Scientist: The target is the nuclear export protein of influenza B virus: MADNMTTTQIEWRMKKMAIGSSTHSSSVLMKDIQSQFEQLKLRWESYPNLVKSTDYHQKRETIRLATEELYLLSKRIDDSILFHKTVIANSSIIADMIVSLSLLETLYEMKDVVEVYSRQCL

The starting antibody Fv, with VH and VL each numbered sequentially, is: VH: QVQLVQSGAEVKKPGASVKVSCKGSGYTFTDYYMHWVRQAPGQRLEWIGEINPKKGETRYNQKFKGRVTLTVDISASTAYMELSSLRSEDTAVYYCARESRYGFALDIWGQGTLVTVSS VL: DVVMTQSPLSLPVTPGEPASISCRSSQSLLNVFGRVLLNWYLQKPGQSPQLLIYGASNRFSGVPDRFSGSGSGTDFTLKISRVEAEDVGVYYCMQTILGPYTFGQGTKVEIK

Computed backbone of the complex, before any changes:
């Protein structure tokens, strides 16, 4: 079995995340992720035209940016999903669970879109 | 014939700077990204950064950010790498390498420039 | 950073026999455009690296057909069907899917 994060490592990571207000910190992080997602959507609408460009440098940068932005945003979304699943599994505070469930809904919506983009061939 | 010719070996003291040149010939210099890669003795190859020679835009390995500057002189078909605040661990062979149009591969490499940093 | 791990690190070979070098990445090298961003280089003794394979499986111009590359995702292999004396040196895989671009540790191929 591959050695991944242990229960103790998860608990310690959760404590570090909760040291500040976890609800407030989660909302700020979510705004950053949503902003990143909206910027990707805007650039993604223009990528098909830019990839058809005869300007090699523009094409090369479009491919690089699409590859790196999608990978990094996908990772941030997945990390945030894991975090909120952990809050729900371990919290005894109903308000925190409700906030995390709401944030999970938004994260999964973004994840669905990012996964569609990742399967496109240009 | 496409080739990249680099400046000669350098010996530097800690704290100094070095500027390595890389002259391209046999191709249109501004059509291909230029990369810099180094290899310390007995170590793997390590990517330093890249420059778009047409626009001068750069990306750096964060390990070197703040100490490395990549530039080009288009009229001379020459790329430059300057590394400042040298340390003994910067002793390495420094390569320039041209990016091909295939898979971001480095298809033409310079001969390498040995930079030795010793007190 | 994407970690590239090569195996073996040292590969003594007998001329005329096959050789196989493995490269594993810490994450997929398949980009959103369906391209695999994995390249192979050979650094002969005292020389600069030279490109052998790009896109995991495409031989660069002038590279003998005894060299072949395969793999997708995270597991890649470079094969030499019949090793010749001129094939000695250190072989490196390189990923270009995410900056900083990174190389494997190298596989030193030498005649035993």
């Amino acid at each position: 079995m591959a050695d991944n994060m242990t229960t103790t490592q998860i608990e310690w990571r959760m404590k570090k995340m909760a040291i500040g207000s976890s609800t407030h910190s989660s909302s700020v992080l979510m705004k950053d992720i949503q902003s990143q997602f909206e910027q990707l959507k805007l650039r993604w609408e223009s990528y098909p035209n830019l990839v058809k460009s005869t300007d090699y440098h523009q094409k090369r940068e479009t491919i690089r940016l699409a590859t790196e932005e999608l990978y990094l945003l996908s990772k941030r979304i997945d990390d945030s999903i894991l975090f909120h699943k952990t809050v729900i599994a371990n919290s005894s505070i109903i308000a925190d669970m409700i906030v995390s469930l709401s944030l999970l809904e938004t994260l999964y919506e973004m994840k669905d879109v990012v996964e569609v983009y990742s399967r496109q061939c240009l | 014939q496409v080739q990249l010719v680099q400046s000669g070996a350098e010996v530097k003291k800690p704290g100094a700077s070095v500027k390595v040149s890389c002259k391209g010939s046999g191709y249109t210099f501004t059509d291909y990204y230029m990369h810099w890669v180094r290899q310390a003795p007995g170590q793997r190859l390590e990517w330093i950064g890249e420059i778009n020679p047409k626009k001068g835009e750069t990306r750096y390995n964060q390990k070197f950010k703040g100490r490395v500057t990549l530039t080009v002189d288009i009229s001379a078909s020459t790329a430059y790498m300057e590394l400042s605040s040298l340390r003994s661990e910067d002793t390495a062979v420094y390569y320039c390498a041209r990016e091909s149009r295939y898979g971001f591969a480095l298809d033409i490499w310079g001969q390498g420039t040995l930079v030795t940093v010793s007190s | 950073d994407v970690v590239m791990t090569q195996s073996p690190l040292s590969l003594p070979v007998t001329p005329g026999e096959p050789a196989s070098i493995s490269c594993r990445s810490s994450q997929s090298l398949l980009n959103v455009f369906g391209r695999v961003l994995l390249n192979w280089y050979l650094q002969k003794p005292g020389q600069s690296p030279q490109l052998l394979i790009y896109g995991a499986s495409n031989r660069f111009s002038g590279v003998p057909d005894r060299f072949s590359g395969s793999g997708s995702g995270t597991d890649f292999t470079l094969k030499i069907s019949r090793v010749e004396a001129e094939d000695v040196g250190v072989y490196y895989c390189m990923q270009t899917i995410l900056g900083p671009y990174t190389f494997g540790q190298g596989t030193k191929v030498e005649i035993k």

Colleague: Nothing here is measured; all structures and effects on binding are a model's predictions.

Scientist: I'm worried that R to I at VH position 101, with R to F at 35 and L to Q at 98 in VL, might wreck binding. Should I be?

Colleague: No, predicted binding stays equally poor. Neither this design nor the starting one docks convincingly, so there are no reliable contacts to compare. The start remains the baseline.

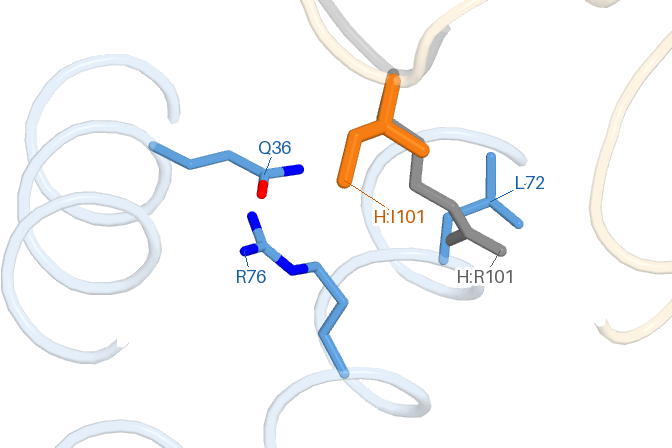
VH R to I at 101 with target Q36, L72 and R76, the old binder overlaid on the new pose (old side chain gray, new orange, target blue). Here and below, any dashes link polar atoms that lie close in one sampled model; a bond that most other predictions lack is treated as absent in the text.

Scientist: Do D to T at 31 and Y to Q at 33 in VH, plus F to T at VL 33, leave binding unchanged?

Colleague: Yes, it is predicted to be just as poor. Trading two aromatic rings and a charge for neutral polar groups yields no trustworthy placement.

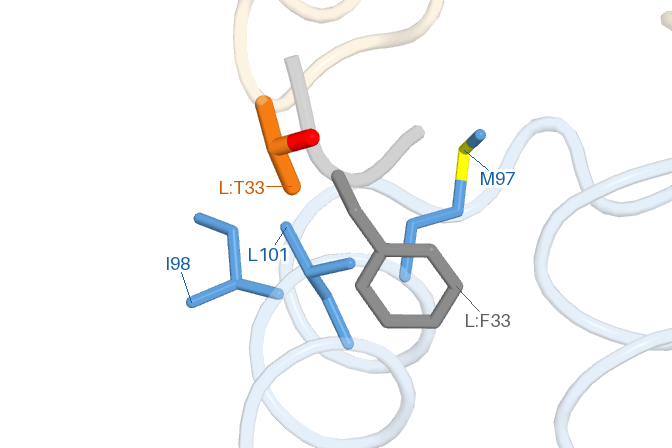
VL F to T at 33 with target M97, I98 and L101, the old binder overlaid on the new pose.

Scientist: What would you anticipate from Y to F at 33, S to E at 100 and F to I at 104, all in VH?

Colleague: Essentially no predicted change. Where the antibody sits is still uncertain.

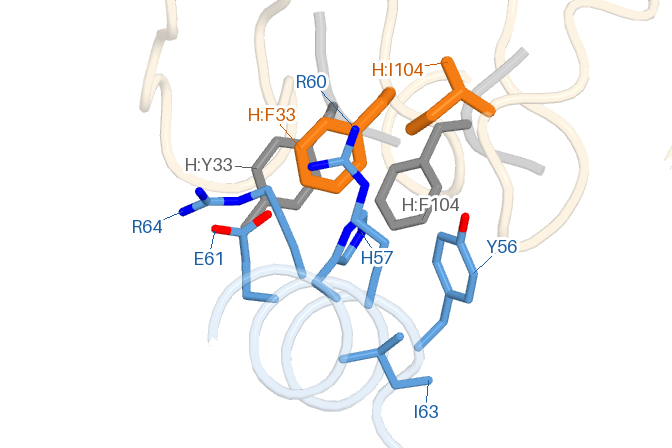
VH Y to F at 33 and F to I at 104, with target Y56, H57, R60 and I63.

Scientist: N to H at 52 and K to N at 54 in VH, with G to K at VL 99: good idea or bad?

Colleague: Neither, really. Predicted binding stays poor, and these CDR-H2 and CDR-L3 substitutions produce no clear interface.

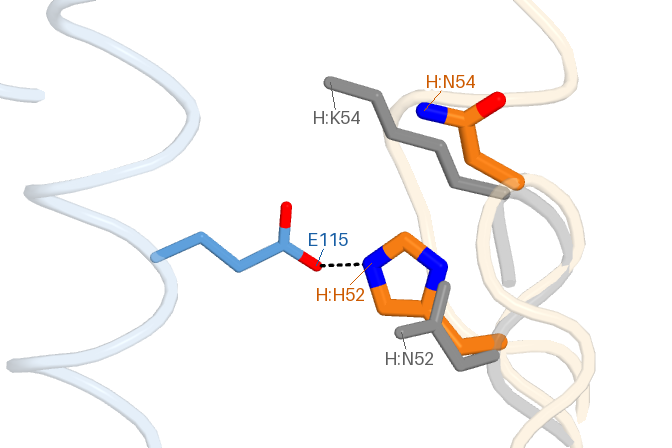
VH N to H at 52 and K to N at 54 with target E115, the old binder overlaid on the new pose.

Scientist: Can L to Q at VL 98, on its own, out-bind the baseline?

Colleague: No, the prediction is a tie. Docking is unresolved with either a greasy or a polar side chain at this CDR-L3 position.

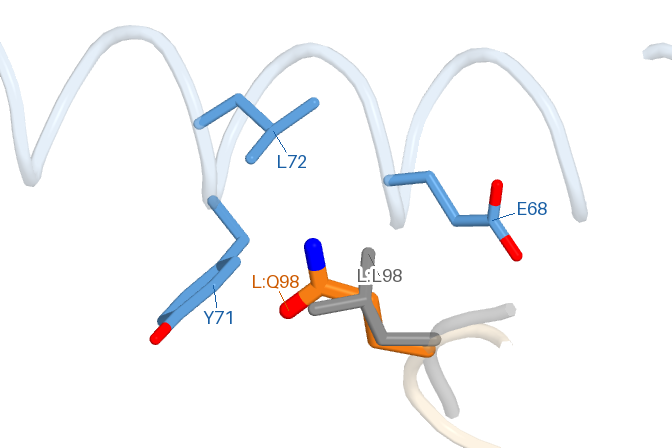
VL L to Q at 98, with target E68, Y71 and L72.

Scientist: Does I to S at VL 97 make it a weaker binder?

Colleague: No, it is expected to bind equally poorly. Without a credible complex, though, that says little about whether the position matters.

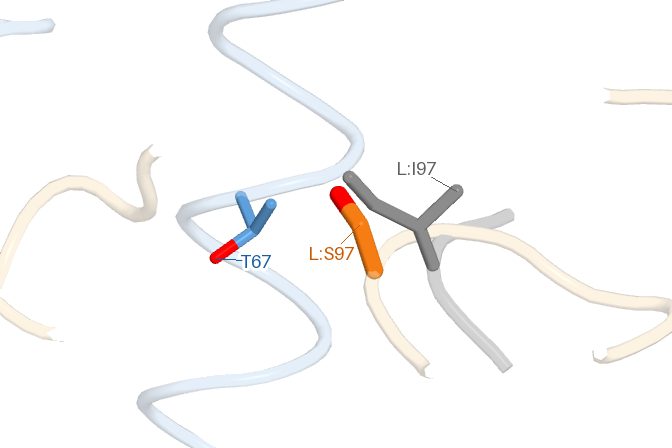
VL I to S at 97, with target T67.

Scientist: Should I worry about Y to F at 33 and S to E at 100 in VH, with L to E at VL 98?

Colleague: No, they seem to leave predicted binding alone. Two added negative charges don't settle the docking, and none of the substitutions so far is kept.

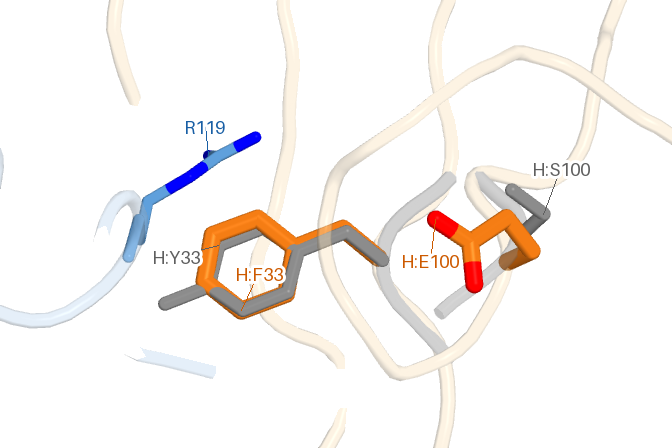
VH Y to F at 33 and S to E at 100 with target R119, the old binder overlaid on the new pose.

Scientist: Do V to I at 32, R to D at 35 and I to L at 97, all in VL, leave binding unchanged?

Colleague: No, predicted binding rises sharply, and this becomes the baseline. A defined interface now appears. In CDR-L1, VL I32 nestles against target W44, A66, T67 and L122, while its backbone hydrogen-bonds to T67 and to the backbone of L122. VL L97 rests on target T67 and Y71. VL D35 makes no consistent contact, so any effect it has may be indirect. Covering this largely nonpolar surface plausibly anchors the antibody, but no single substitution can take the credit.

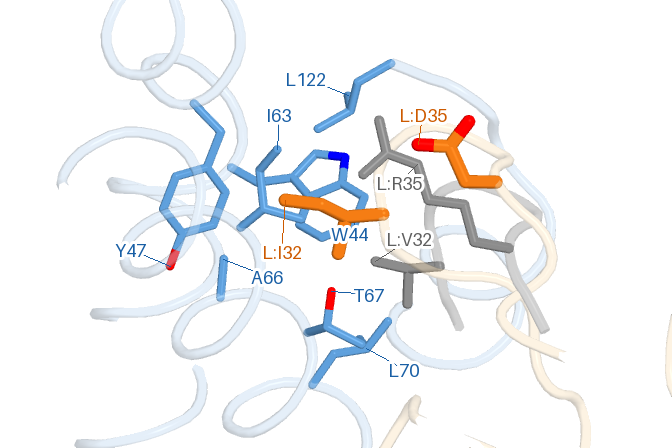
VL V to I at 32 and R to D at 35, with target W44, A66, T67 and L122.

Scientist: What would you expect from N to F at VH 52?

Colleague: A predicted improvement, and it carries forward. This CDR-H2 asparagine only grazes target H57, whereas phenylalanine lies against both Y56 and H57. VH Y33 also gains packing on target Y56 and hydrogen bonds to H57 and R60, though the VH T30 backbone loses its bond to target H57. A ring probably suits this aromatic patch, and may help seat its neighbors.

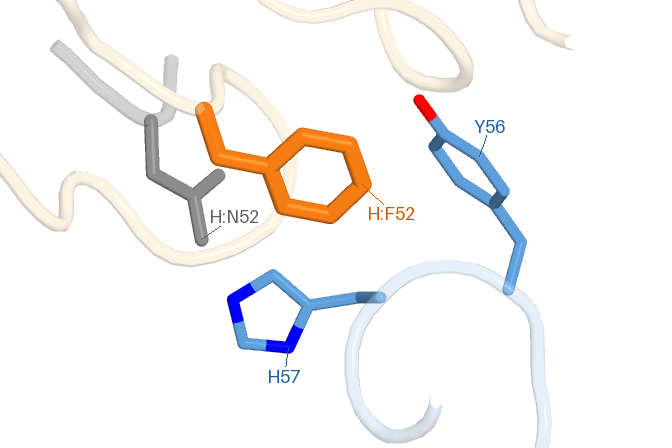
VH N to F at 52, with target Y56 and H57.

Scientist: E to D at VH 50, with Q to Y at 27 and F to W at 33 in VL: good idea or bad?

Colleague: Bad idea by the prediction; binding drops, so the baseline stands. VH D50 keeps the salt bridge to target R60 and is no longer close to the like-charged E61. VL Y27 firms up a faint contact with target Y71, and VL W33 adds target K59 to the phenylalanine's V51, I63 and L122. Those contacts don't explain the decline. The cost may lie elsewhere: VH F52 leaves target Y56, VL N31 leaves target T67, and VL L30 loses its backbone hydrogen bond to target Y71.

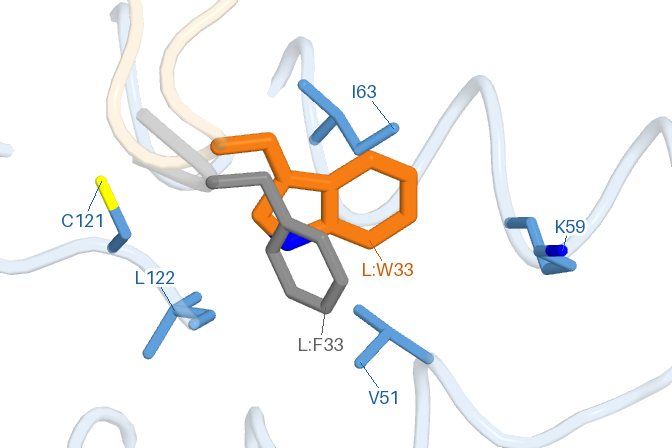
VL F to W at 33, with target V51, K59, I63 and L122.

Scientist: Can Y to D at VL 101 out-bind the baseline?

Colleague: No, it is predicted to fall short and is dropped. The CDR-L3 tyrosine only brushes target R60 and R64, while aspartate forms a salt bridge with R64. VH E50 and R59 gain bridges too. However, VH E57 nears the like-charged target E61, VH Y33 loses its hydrogen bond to target R60, and VH F52 and R59 lose packing on target Y56 and R64, respectively. Charges are costly to pull out of water, so the new bridges may not repay those losses.

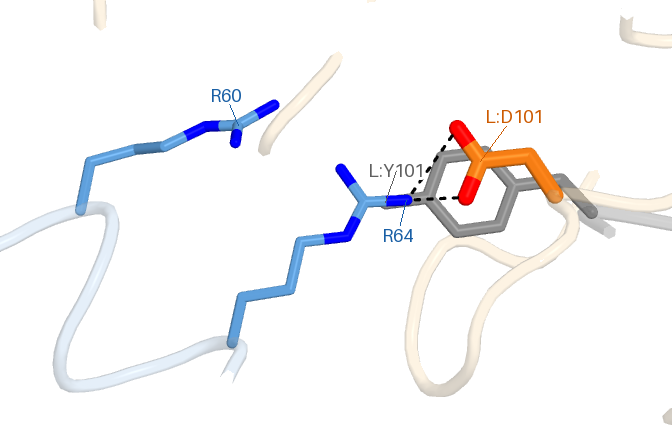
VL Y to D at 101, with target R60 and R64.

Scientist: Do S to E at 100 and R to F at 101 in VH, with N to Y at VL 31, weaken the binder?

Colleague: Yes, it is predicted to be far weaker, so none is kept. In CDR-H3, VH E100 skims target Y56 just as serine does. VH F101 keeps arginine's packing on target Y56, adds a backbone hydrogen bond to it, and reaches K59 and I63. But VL Y31 gives up asparagine's contact with target T67 and hardly reaches S118. The antibody shifts, and VH Y33 loses its packing on target Y56 and its bond to R60. Added bulk may unseat the interface, though which substitution is responsible is unclear.

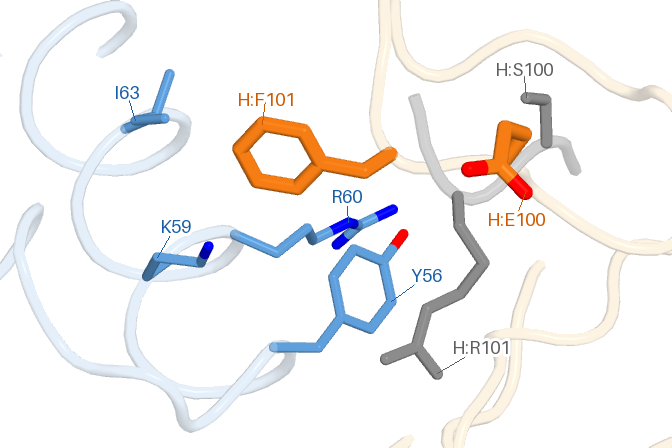
VH R to F at 101 and S to E at 100, with target Y56, K59, R60 and I63.

Scientist: I'm worried that Y to F at 33, R to N at 101 and F to N at 104, all in VH, might wreck binding. Should I be?

Colleague: No, predicted binding is about the same, and the baseline stays. Lacking the hydroxyl, VH F33 in CDR-H1 loses hydrogen bonds to target H57, R60 and E61, yet packs against all three and Y56. VH N101 still contacts target Y56, while VH N104 loosens the contact with target R60. New hydrogen bonds, from the VH S100 backbone to target Y56 and from VL S28 to target Y71, may compensate.

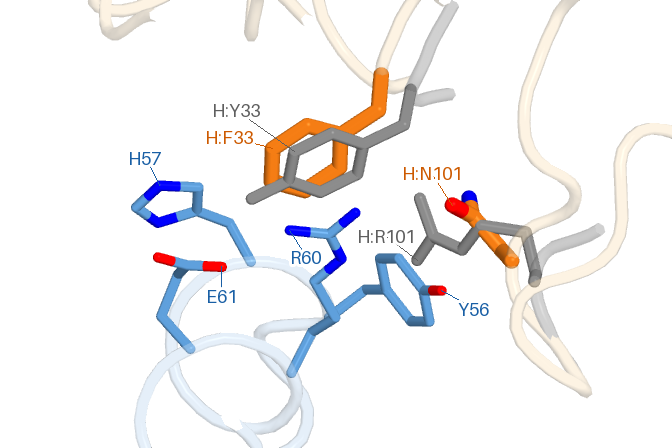
VH Y to F at 33 and R to N at 101, with target Y56, H57, R60 and E61.

Scientist: Do S to T at 100 and R to I at 101 in VH, with I to A at VL 32, leave binding unchanged?

Colleague: No, predicted binding goes up slightly, making this the baseline. VH T100, like serine, scarcely meets target Y56, and VH I101 touches it less than arginine does. VL A32 gives up isoleucine's packing on target I63, A66, T67 and L122 and the bond to T67. It keeps target W44, gains S118, and pairs backbone to backbone with C121 as well as L122. VH F104 gains target I63 and R64, and VH K55 gains target H57, although VH Y33, VH F52 and VL L30 each lose a contact. The smaller side chain may let the loops settle differently, but three things change together.

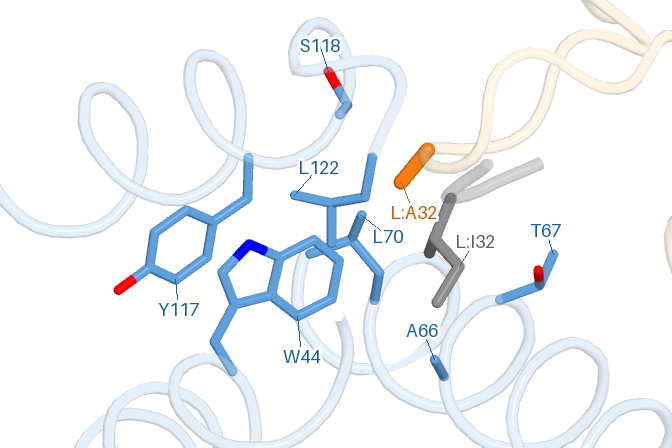
VL I to A at 32, with target W44, T67, S118 and L122.

Scientist: What would you anticipate from A to V at VL 32?

Colleague: A predicted decline, so alanine stays. Valine restores the isoleucine-like contacts with target I63, A66, T67 and L122, but loses S118 and the backbone bond to C121. The packing just gained by VH F104 and K55 also disappears. This lone substitution suggests that a branched side chain packs more locally at the expense of the overall fit.

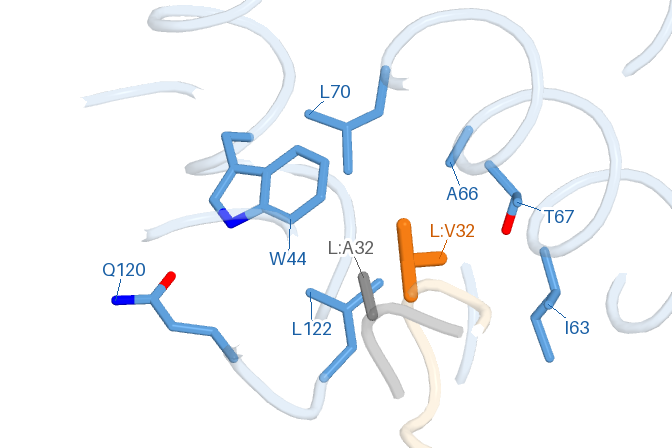
VL A to V at 32, with target W44, I63, A66, T67 and L122.

Scientist: Which design comes out best overall?

Colleague: The one carrying VH F52, T100 and I101 with VL A32, D35 and L97. It is predicted to bind far better than the start, with moderate confidence in its interface: VH: QVQLVQSGAEVKKPGASVKVSCKGSGYTFTDYYMHWVRQAPGQRLEWIGEIFPKKGETRYNQKFKGRVTLTVDISASTAYMELSSLRSEDTAVYYCARETIYGFALDIWGQGTLVTVSS VL: DVVMTQSPLSLPVTPGEPASISCRSSQSLLNAFGDVLLNWYLQKPGQSPQLLIYGASNRFSGVPDRFSGSGSGTDFTLKISRVEAEDVGVYYCMQTLLGPYTFGQGTKVEIK

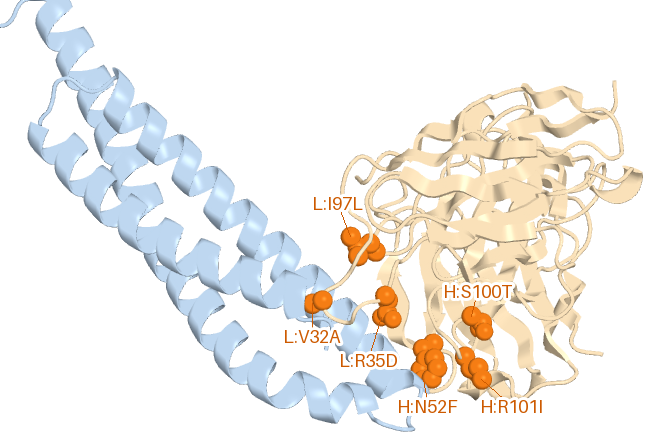
The final complex, target pale blue and binder pale orange, with side chains that differ from the start as orange spheres.

Scientist: So what does this target want from a binder?

Colleague: The predictions favor gripping its mostly helical surface with both chains. In VL, they favor a small residue at 32, beside target W44 and backbone-paired with C121 and L122. Hydrophobic side chains fill out that side: VL F33 on target V51, I63, A66 and L122, and VL L97 and L98 along target T67, E68 and Y71.

In VH, they favor aromatic rings at 33 and 52 around target H57, though the hydroxyl at 33 may be dispensable. Acidic VH E50 and E99 pair with target R60. VH F104 covers target R60, I63 and R64, although asparagine there is tolerated in one combination.

They argue against valine in place of alanine at VL 32, and against aspartate at VL 101. Larger rings at VL 27, 31 and 33 or VH 101 deserve caution, though they appear only in combinations. An extra local contact seems worthwhile only when the rest of the interface stays seated.